# A nanobody at a helical surface of NADH dehydrogenase

The starting design is a nanobody that rests all three CDR loops, and part of its framework, against a largely helical surface of NADH dehydrogenase from Pseudomonadota. Nothing here is measured: all structures and effects on binding are computed predictions.

Target sequence: MSEAAPAIEPEDDLEADEPDEGRPEPCGEGADWNTVERAFLTRRSIRKFKKKQVPAHLVRRILEVGRYAPSQGNCQPYRFAVIREPSLIDEMEAHCVEQCKKLWSLAGYTEHPKGSLRRLVGRTLSTFVAATQPNSAHPVPMQVLRLIAEGKFTVFHHAPTLIGILMDRRGIGVPEIDIGIVGTNIVMAAESQGLGTCWVGFSKLLNQSPVWRERLGIDGRFELSETICVGFPVGKPWQRVVPRATHEIAWFEGGEKRIVY

Starting nanobody: EVQLVESGGGLVQPGRSLTLSCAASGFDSDIYWMGWYRQAPGKQRELVAAILLSATEYADSVKGRFTISRDNAKNSIYLQMNSLRPEDTALYYCALVYAVERGGKLVPEAYWGQGTQVTVSS

The two are predicted to dock like this:
Amino acid sequence: MSEAAPAIEPEDDLEADEPDEGRPEPCGEGADWNTVERAFLTRRSIRKFKKKQVPAHLVRRILEVGRYAPSQGNCQPYRFAVIREPSLIDEMEAHCVEQCKKLWSLAGYTEHPKGSLRRLVGRTLSTFVAATQPNSAHPVPMQVLRLIAEGKFTVFHHAPTLIGILMDRRGIGVPEIDIGIVGTNIVMAAESQGLGTCWVGFSKLLNQSPVWRERLGIDGRFELSETICVGFPVGKPWQRVVPRATHEIAWFEGGEKRIVY
Amino acid sequence: EVQLVESGGGLVQPGRSLTLSCAASGFDSDIYWMGWYRQAPGKQRELVAAILLSATEYADSVKGRFTISRDNAKNSIYLQMNSLRPEDTALYYCALVYAVERGGKLVPEAYWGQGTQVTVSS
Repeated sequence: MSEAAPAIEPEDDLEADEPDEGRPEPCGEGADWNTVERAFLTRRSIRKFKKKQVPAHLVRRILEVGRYAPSQGNCQPYRFAVIREPSLIDEMEAHCVEQCKKLWSLAGYTEHPKGSLRRLVGRTLSTFVAATQPNSAHPVPMQVLRLIAEGKFTVFHHAPTLIGILMDRRGIGVPEIDIGIVGTNIVMAAESQGLGTCWVGFSKLLNQSPVWRERLGIDGRFELSETICVGFPVGKPWQRVVPRATHEIAWFEGGEKRIVY
Repeated sequence: EVQLVESGGGLVQPGRSLTLSCAASGFDSDIYWMGWYRQAPGKQRELVAAILLSATEYADSVKGRFTISRDNAKNSIYLQMNSLRPEDTALYYCALVYAVERGGKLVPEAYWGQGTQVTVSS
């Protein structure tokens, strides 16, 4: 069905381009997308960054755009932590990798009688996998956890800047939705500045460490929800739209339901 | 060294409420469940409720009446016990549950508090 991730690096496949003055195509590749639409369609997770640090003013612009994200009841159930020190990022990486190794060591545990200690231990891995899943806009398959534990994949990808999004569960509604909205704003703002980003959910592994909460200034009412890696991408900007599987759209109009694509 | 400090037990009438709390310190792993087990006279210790991140587990007998919650800043958990019944009478133990390697295999282990008595009687 759908592809989990592209297997190829971005290509320098730029269309030389005066604006297309034709009518928009139906949905899909080849449509007359404007600049904003094209940014959404071409943005990809970037996992290789130049060592050059992101200028501080660009980070501040990105965060300004981020804080204009809609939130339920305008409660803004988030705060930001900007980490720009390579040594601190390396320590955060080492901690998260160690926790991934511990989690992966539980992969052979199976469900046991309800109420037993063994049952709780057996639920540990799935609990952490679920916590790093769907509200982050990126699935976190068991494969990624394994690769991190085996040293074959990184958590923060040596990014020069991390933006931690701190979530306040005491807000109105479902704060995970608000985090998704603000994080997407940040990602697209970074895209507009020529920066690459990668959304990381494994930073949640820092939340149960009182030492790390103190080092990162995480107020007791907040949790580190998601982290966005930010940096200049290695190579040329990704310009090509990569197709996604289409799913039916139920369309209600004129007293009828239609399925459109 | 791991310490689990419990509070909130007591004697209450049926239908009333109590809140238990447990603060943990000294544990140097970040991957563990916290919760409560209880032991009534003549019975085996049984799970009441446990929490890790947003995931919970409840005994069937307390589901809908008891709610476990967590305060990460204080490394504390709370058990709100509503609509208490005489059969809830027990010694309630705070537990911190994790895995440890023994003889090449992972086995479950727990640190236990000293227990706090909850007595529900008219």

Residues are numbered sequentially along each chain, without an antibody numbering scheme. CDR1 reaches target Gln99, Lys102 and Leu103, CDR2 lies along the target helix bearing Arg123 and Thr124, and CDR3 meets target Leu117 and its surroundings. Each candidate is made from, and compared with, the current lead, meaning the best design up to that point.

## The CDR1 and CDR2 contacts

The first candidate carries Leu52→Gln in CDR2, where the leucine lies against target Thr124, Thr127 and Phe128. Where this mutation is made, the binder's predicted affinity slips. The variant cannot be placed reliably on the target, so its contacts are unknown, but a polar amide may be a poor substitute for leucine beside an aromatic ring.

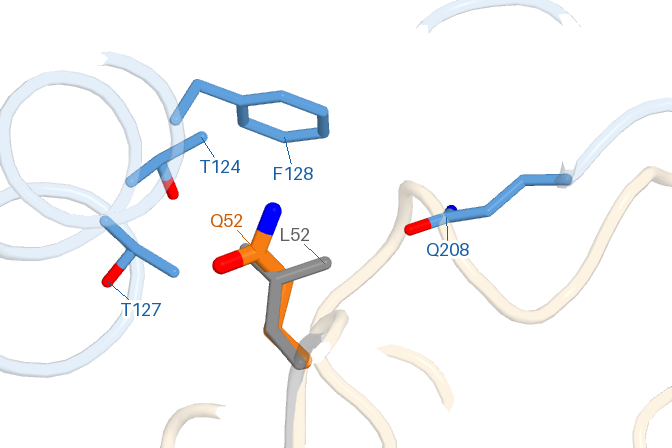
Leu52→Gln overlaid on the earlier pose near target Thr124, Thr127 and Phe128, with the old side chain gray, the new one orange and target residues blue. The close-ups each come from a single predicted structure, whose polar contacts are dashed; the text counts only contacts that most of the models share.

In CDR1, Ile31→Asp replaces a side chain that touches target Gln99, Lys102, Leu103 and Phe128. As modelled, it probably leaves the nanobody binding less tightly. No dependable structure emerges. Although aspartate could in principle pair with the lysine, burying a charge beside leucine and phenylalanine plausibly costs more than that pairing returns.

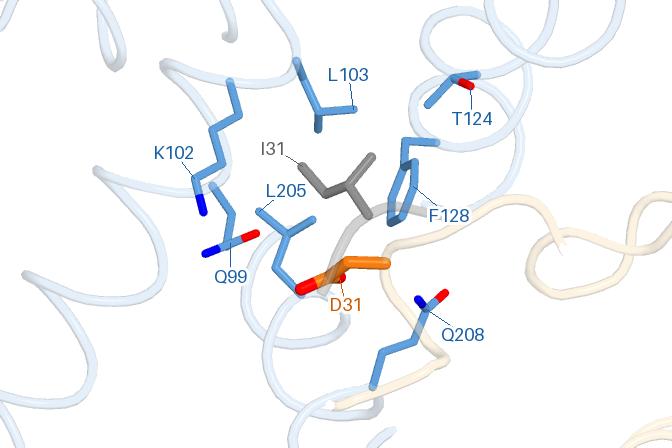
Ile31→Asp overlaid on the earlier pose, with target Gln99, Lys102, Leu103 and Phe128.

Glu57→Tyr changes a CDR2 residue that forms salt bridges with target Arg119 and Arg123 and also contacts target Leu120. This mutation is predicted to impair binding. The tyrosine's position is uncertain, but a neutral ring cannot form salt bridges, and their loss is the likely cause.

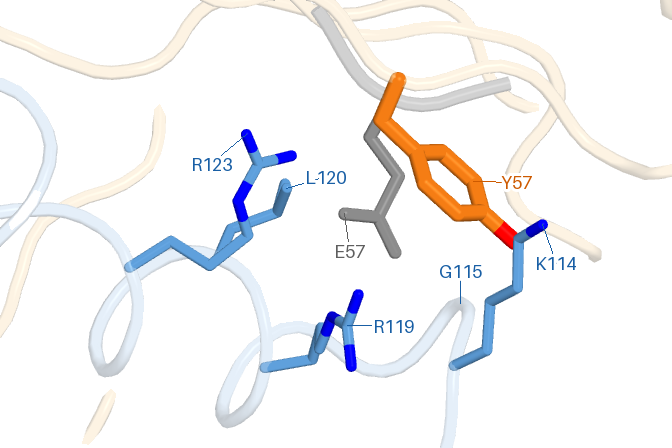
Glu57→Tyr overlaid on the earlier pose, with target Arg119, Leu120 and Arg123.

Ile31→Asn puts a neutral amide where the binder's isoleucine meets target Gln99, Lys102, Leu103 and Phe128. The model suggests that this leaves affinity lower than before. It offers no trustworthy pose, though the result implies that charge is not the whole problem with aspartate: the site seems to prefer a nonpolar side chain.

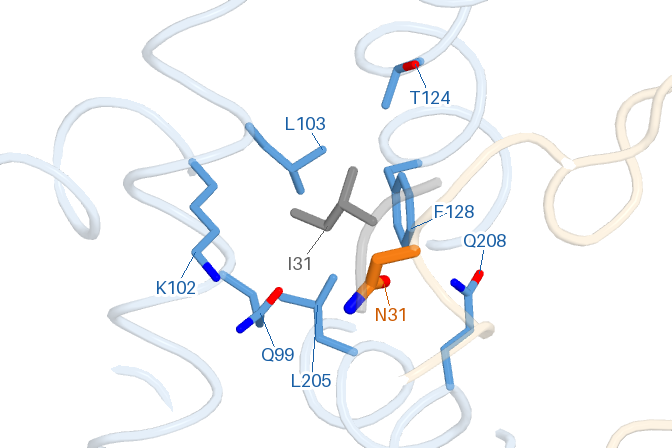
Ile31→Asn overlaid on the earlier pose, with target Gln99, Lys102, Leu103 and Phe128.

## The CDR3 contacts

Val97→Leu lengthens a binder side chain that sits against target Leu117 and Leu120. What it produces in the prediction is weaker binding. The new contacts cannot be assigned with confidence. Because both residues are hydrophobic, the difficulty may lie in leucine's extra bulk or different branching.

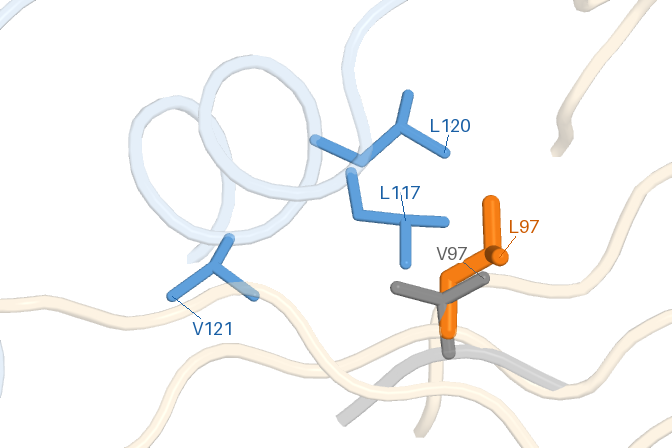
Val97→Leu overlaid on the earlier pose, with target Leu117, Leu120 and Val121.

Pro108→Asp replaces a binder proline resting on target Leu117 and Arg118. Predicted binding by this variant trails that of the current lead, which is still the starting design. With no reliable complex to inspect, two explanations remain open: the loop may lose the stiffness proline provides, or a carboxylate may be unwelcome beside the leucine.

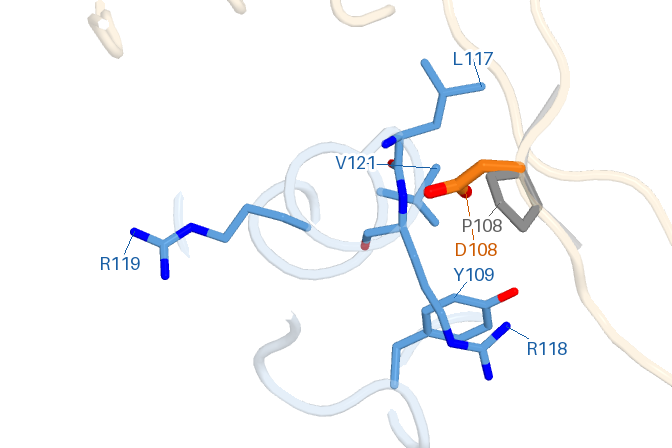
Pro108→Asp overlaid on the earlier pose, with target Tyr109, Leu117 and Arg118.

The next candidate carries Leu106→Thr. The binder's leucine contacts target Ser105 and the target's own Leu106, while its backbone hydrogen-bonds to target Tyr109. With threonine in its place, modelled affinity climbs. The new side chain lies against target Tyr109, and the earlier packing and hydrogen bond are gone, so the contacts do not explain the gain. This candidate becomes the current lead.

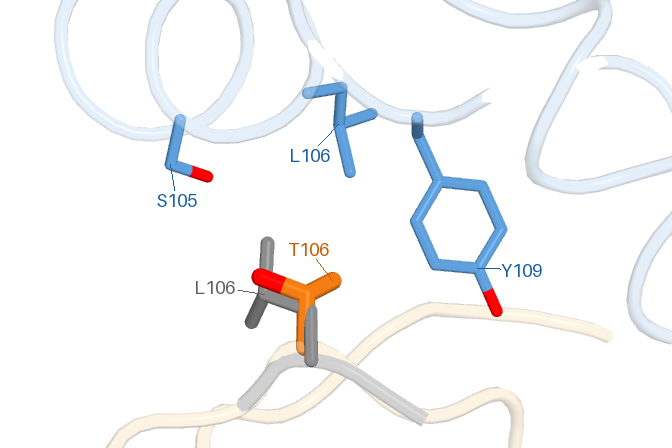
Binder mutation Leu106→Thr, with target Ser105, Leu106 and Tyr109.

Ala110→Glu introduces a longer, acidic side chain where the binder's alanine touches target Leu117. The resulting nanobody is expected to bind more tightly. Glu110 keeps that contact and adds a hydrogen bond to target Tyr109, which may account for the improvement.

The pose also shifts, so the benefit could be spread more widely. Binder Trp33 gains packing against target Leu117 and Val121. Binder Asp30 gains a salt bridge to target Lys102, while giving up hydrogen bonds to target His95 and Gln208 and contact with target Ser209. The mutation is carried forward alongside Thr106.

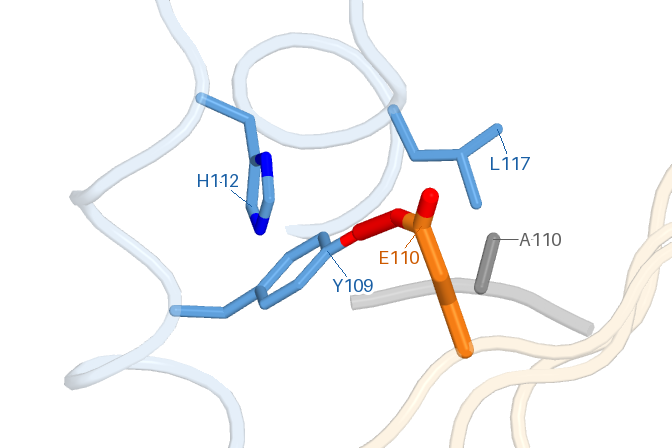
Ala110→Glu, with the earlier binder overlaid on the new pose near target Tyr109, His112 and Leu117.

## CDR1 and CDR2 along the target helices

Trp33→Tyr exchanges one aromatic residue for another in CDR1. In the current lead, the tryptophan covers target Leu117, Leu120, Val121 and Thr124, and hydrogen-bonds to the last of these. By the model's account, the exchange probably impairs binding.

Tyr33 retains only the packing against target Val121 and Thr124. Elsewhere, binder Tyr37 loses a hydrogen bond to the backbone of target Ser116, and binder Ala50 and Glu57 lose touch with target Leu120. Poorer coverage of the target's leucines is a likely reason, and the mutation is not kept.

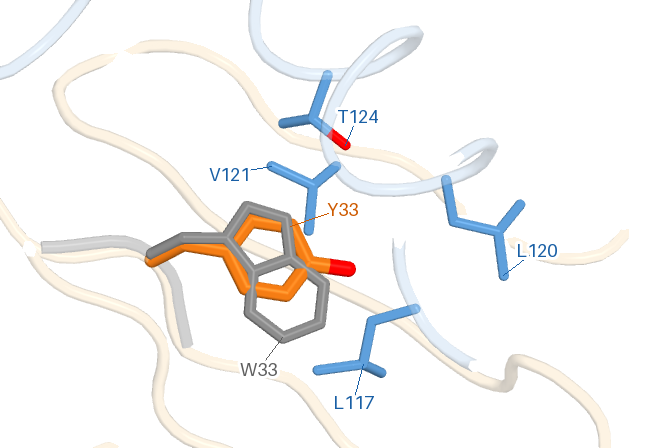
Trp33→Tyr, with target Leu117, Leu120, Val121 and Thr124.

Leu52→Arg alters the CDR2 leucine, which now sits among target Leu103, Leu106, Thr124 and Leu125. The model puts affinity far lower than before and finds no convincing pose. A long, charged side chain would be costly to bury among leucines. Together with the glutamine result, this points to a need for nonpolar contact here.

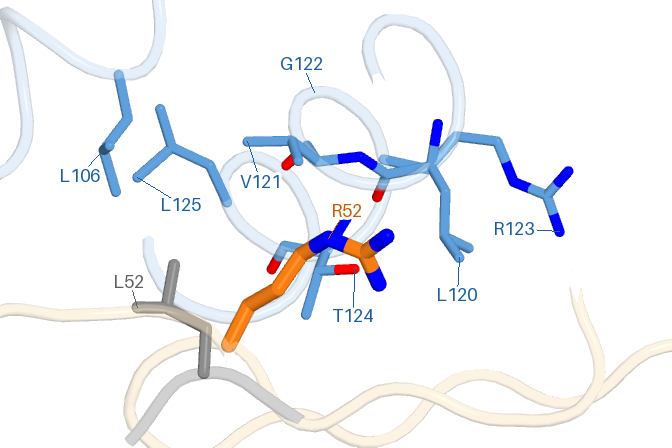
Leu52→Arg overlaid on the earlier pose, with target Leu106, Thr124 and Leu125.

Ile31→Val trims a carbon from the CDR1 side chain that now contacts target Gln99, Lys102 and Leu103. What this produces is essentially unaltered predicted binding. Valine reaches the same residues, suggesting that a smaller branched hydrophobe is sufficient. The current lead retains isoleucine.

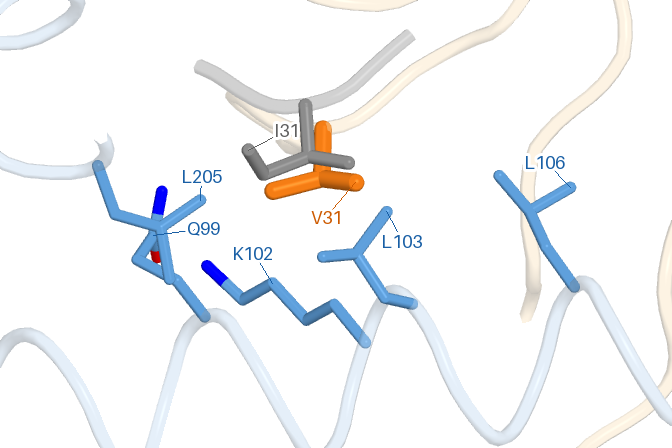
Ile31→Val, with target Gln99, Lys102 and Leu103.

Ser54→Phe places a large ring in CDR2, where serine only grazes target Phe128. Computed binding by this variant resembles that of the current lead. Phe54 contacts target Phe128, Ala131 and Lys204, yet the added packing brings no evident advantage, for reasons the contacts do not reveal. Serine stays.

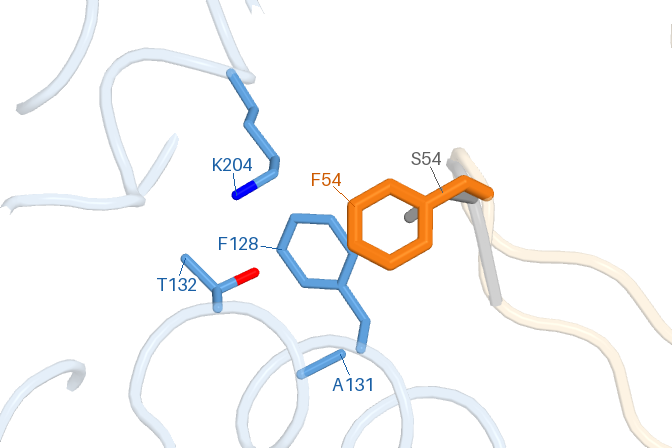
Ser54→Phe, with target Phe128, Ala131 and Lys204.

Ile31→Glu brings a flexible acidic side chain to the binder position facing target Gln99, Lys102 and Leu103. Where this mutation is made, predicted affinity falls steeply, and the complex cannot be modelled with confidence. Since aspartate and asparagine also fare poorly while valine is tolerated, the site appears to reward hydrophobic packing despite the nearby lysine.

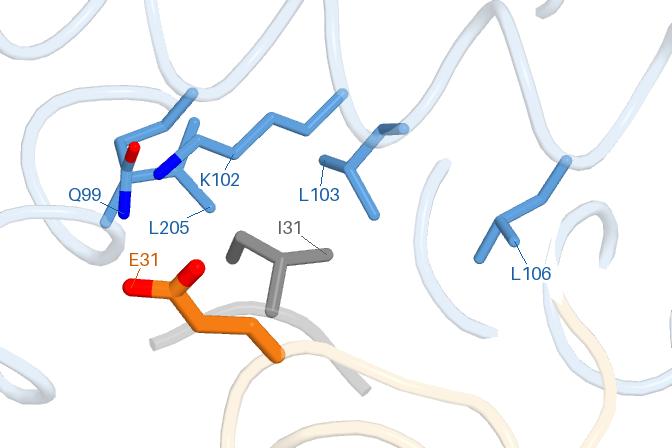
Ile31→Glu overlaid on the earlier pose, with target Gln99, Lys102 and Leu103.

Trp33→Ile substitutes a compact aliphatic side chain for the binder's indole, which spans target Leu117, Leu120, Val121 and Thr124 and hydrogen-bonds to that threonine. In the prediction, this leaves the nanobody binding more tightly. Ile33 nestles against target Leu106, Leu117 and Leu120.

The pose shifts as well. Binder Leu52 gains contact with target Leu120 and Val121, and binder Tyr37 trades its hydrogen bond to the backbone of target Ser116 for packing against target Pro113. Binder Asp30 loses its hydrogen bond to target Gln99 and its salt bridge to target Lys102. Set beside the tyrosine result, this suggests that fitting the leucine patch matters more than having an aromatic ring or a hydrogen-bonding group. The mutation is kept.

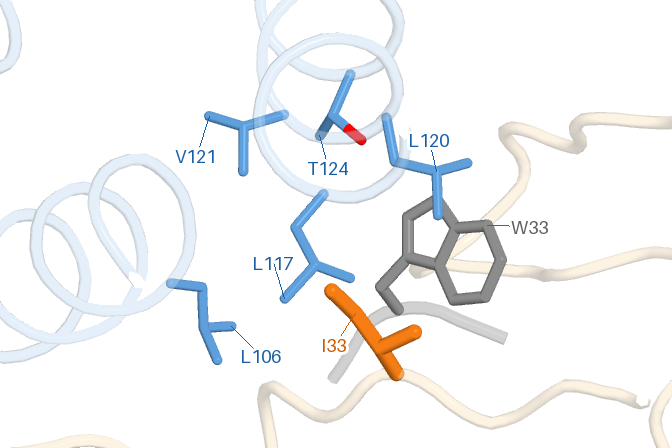
Trp33→Ile, with target Leu106, Leu117, Leu120, Val121 and Thr124.

## The whole interface

The best design overall combines Trp33→Ile, Leu106→Thr and Ala110→Glu. Its predicted binding is far better than that of the starting design, although confidence in the modelled interface is only moderate.

Final nanobody: EVQLVESGGGLVQPGRSLTLSCAASGFDSDIYIMGWYRQAPGKQRELVAAILLSATEYADSVKGRFTISRDNAKNSIYLQMNSLRPEDTALYYCALVYAVERGGKTVPEEYWGQGTQVTVSS

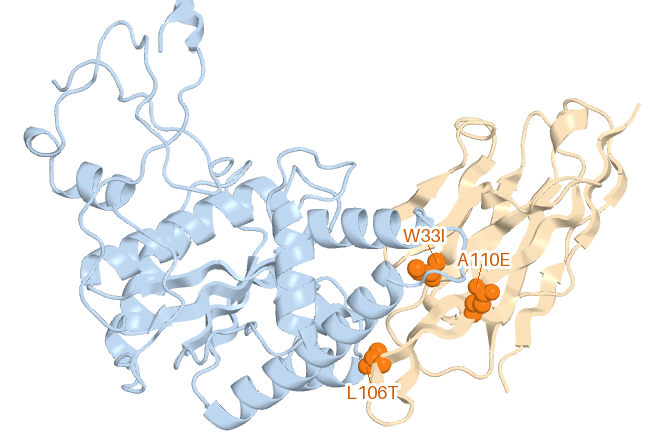
The final complex, with the target pale blue, the binder pale orange and the side chains that differ from the start as orange spheres.

The predictions favor a binder that meets this target's leucine-rich helices with aliphatic side chains. These are isoleucine or valine at position 31 beside target Leu103, isoleucine at 33 on the leucine patch, and leucine at 52 against target Leu120 and Val121. Around them, the favored acidic residues have specific partners: binder Glu57 pairs with target Arg119 and Arg123, and binder Glu110 hydrogen-bonds to target Tyr109. Binder Val97 and Pro108 also rest against that tyrosine in the final pose. Threonine is preferred to leucine at binder position 106, where it ends up beside target Lys101, Lys102 and Ser105, though the reason is unclear.

The predictions disfavor polar or charged residues at binder positions 31 and 52, tyrosine at 33 or 57, leucine at 97 and aspartate at 108, and they show no reward for phenylalanine at 54. In general, they favor well-fitted nonpolar contact on the helical face, with charge placed only where it does not displace that packing.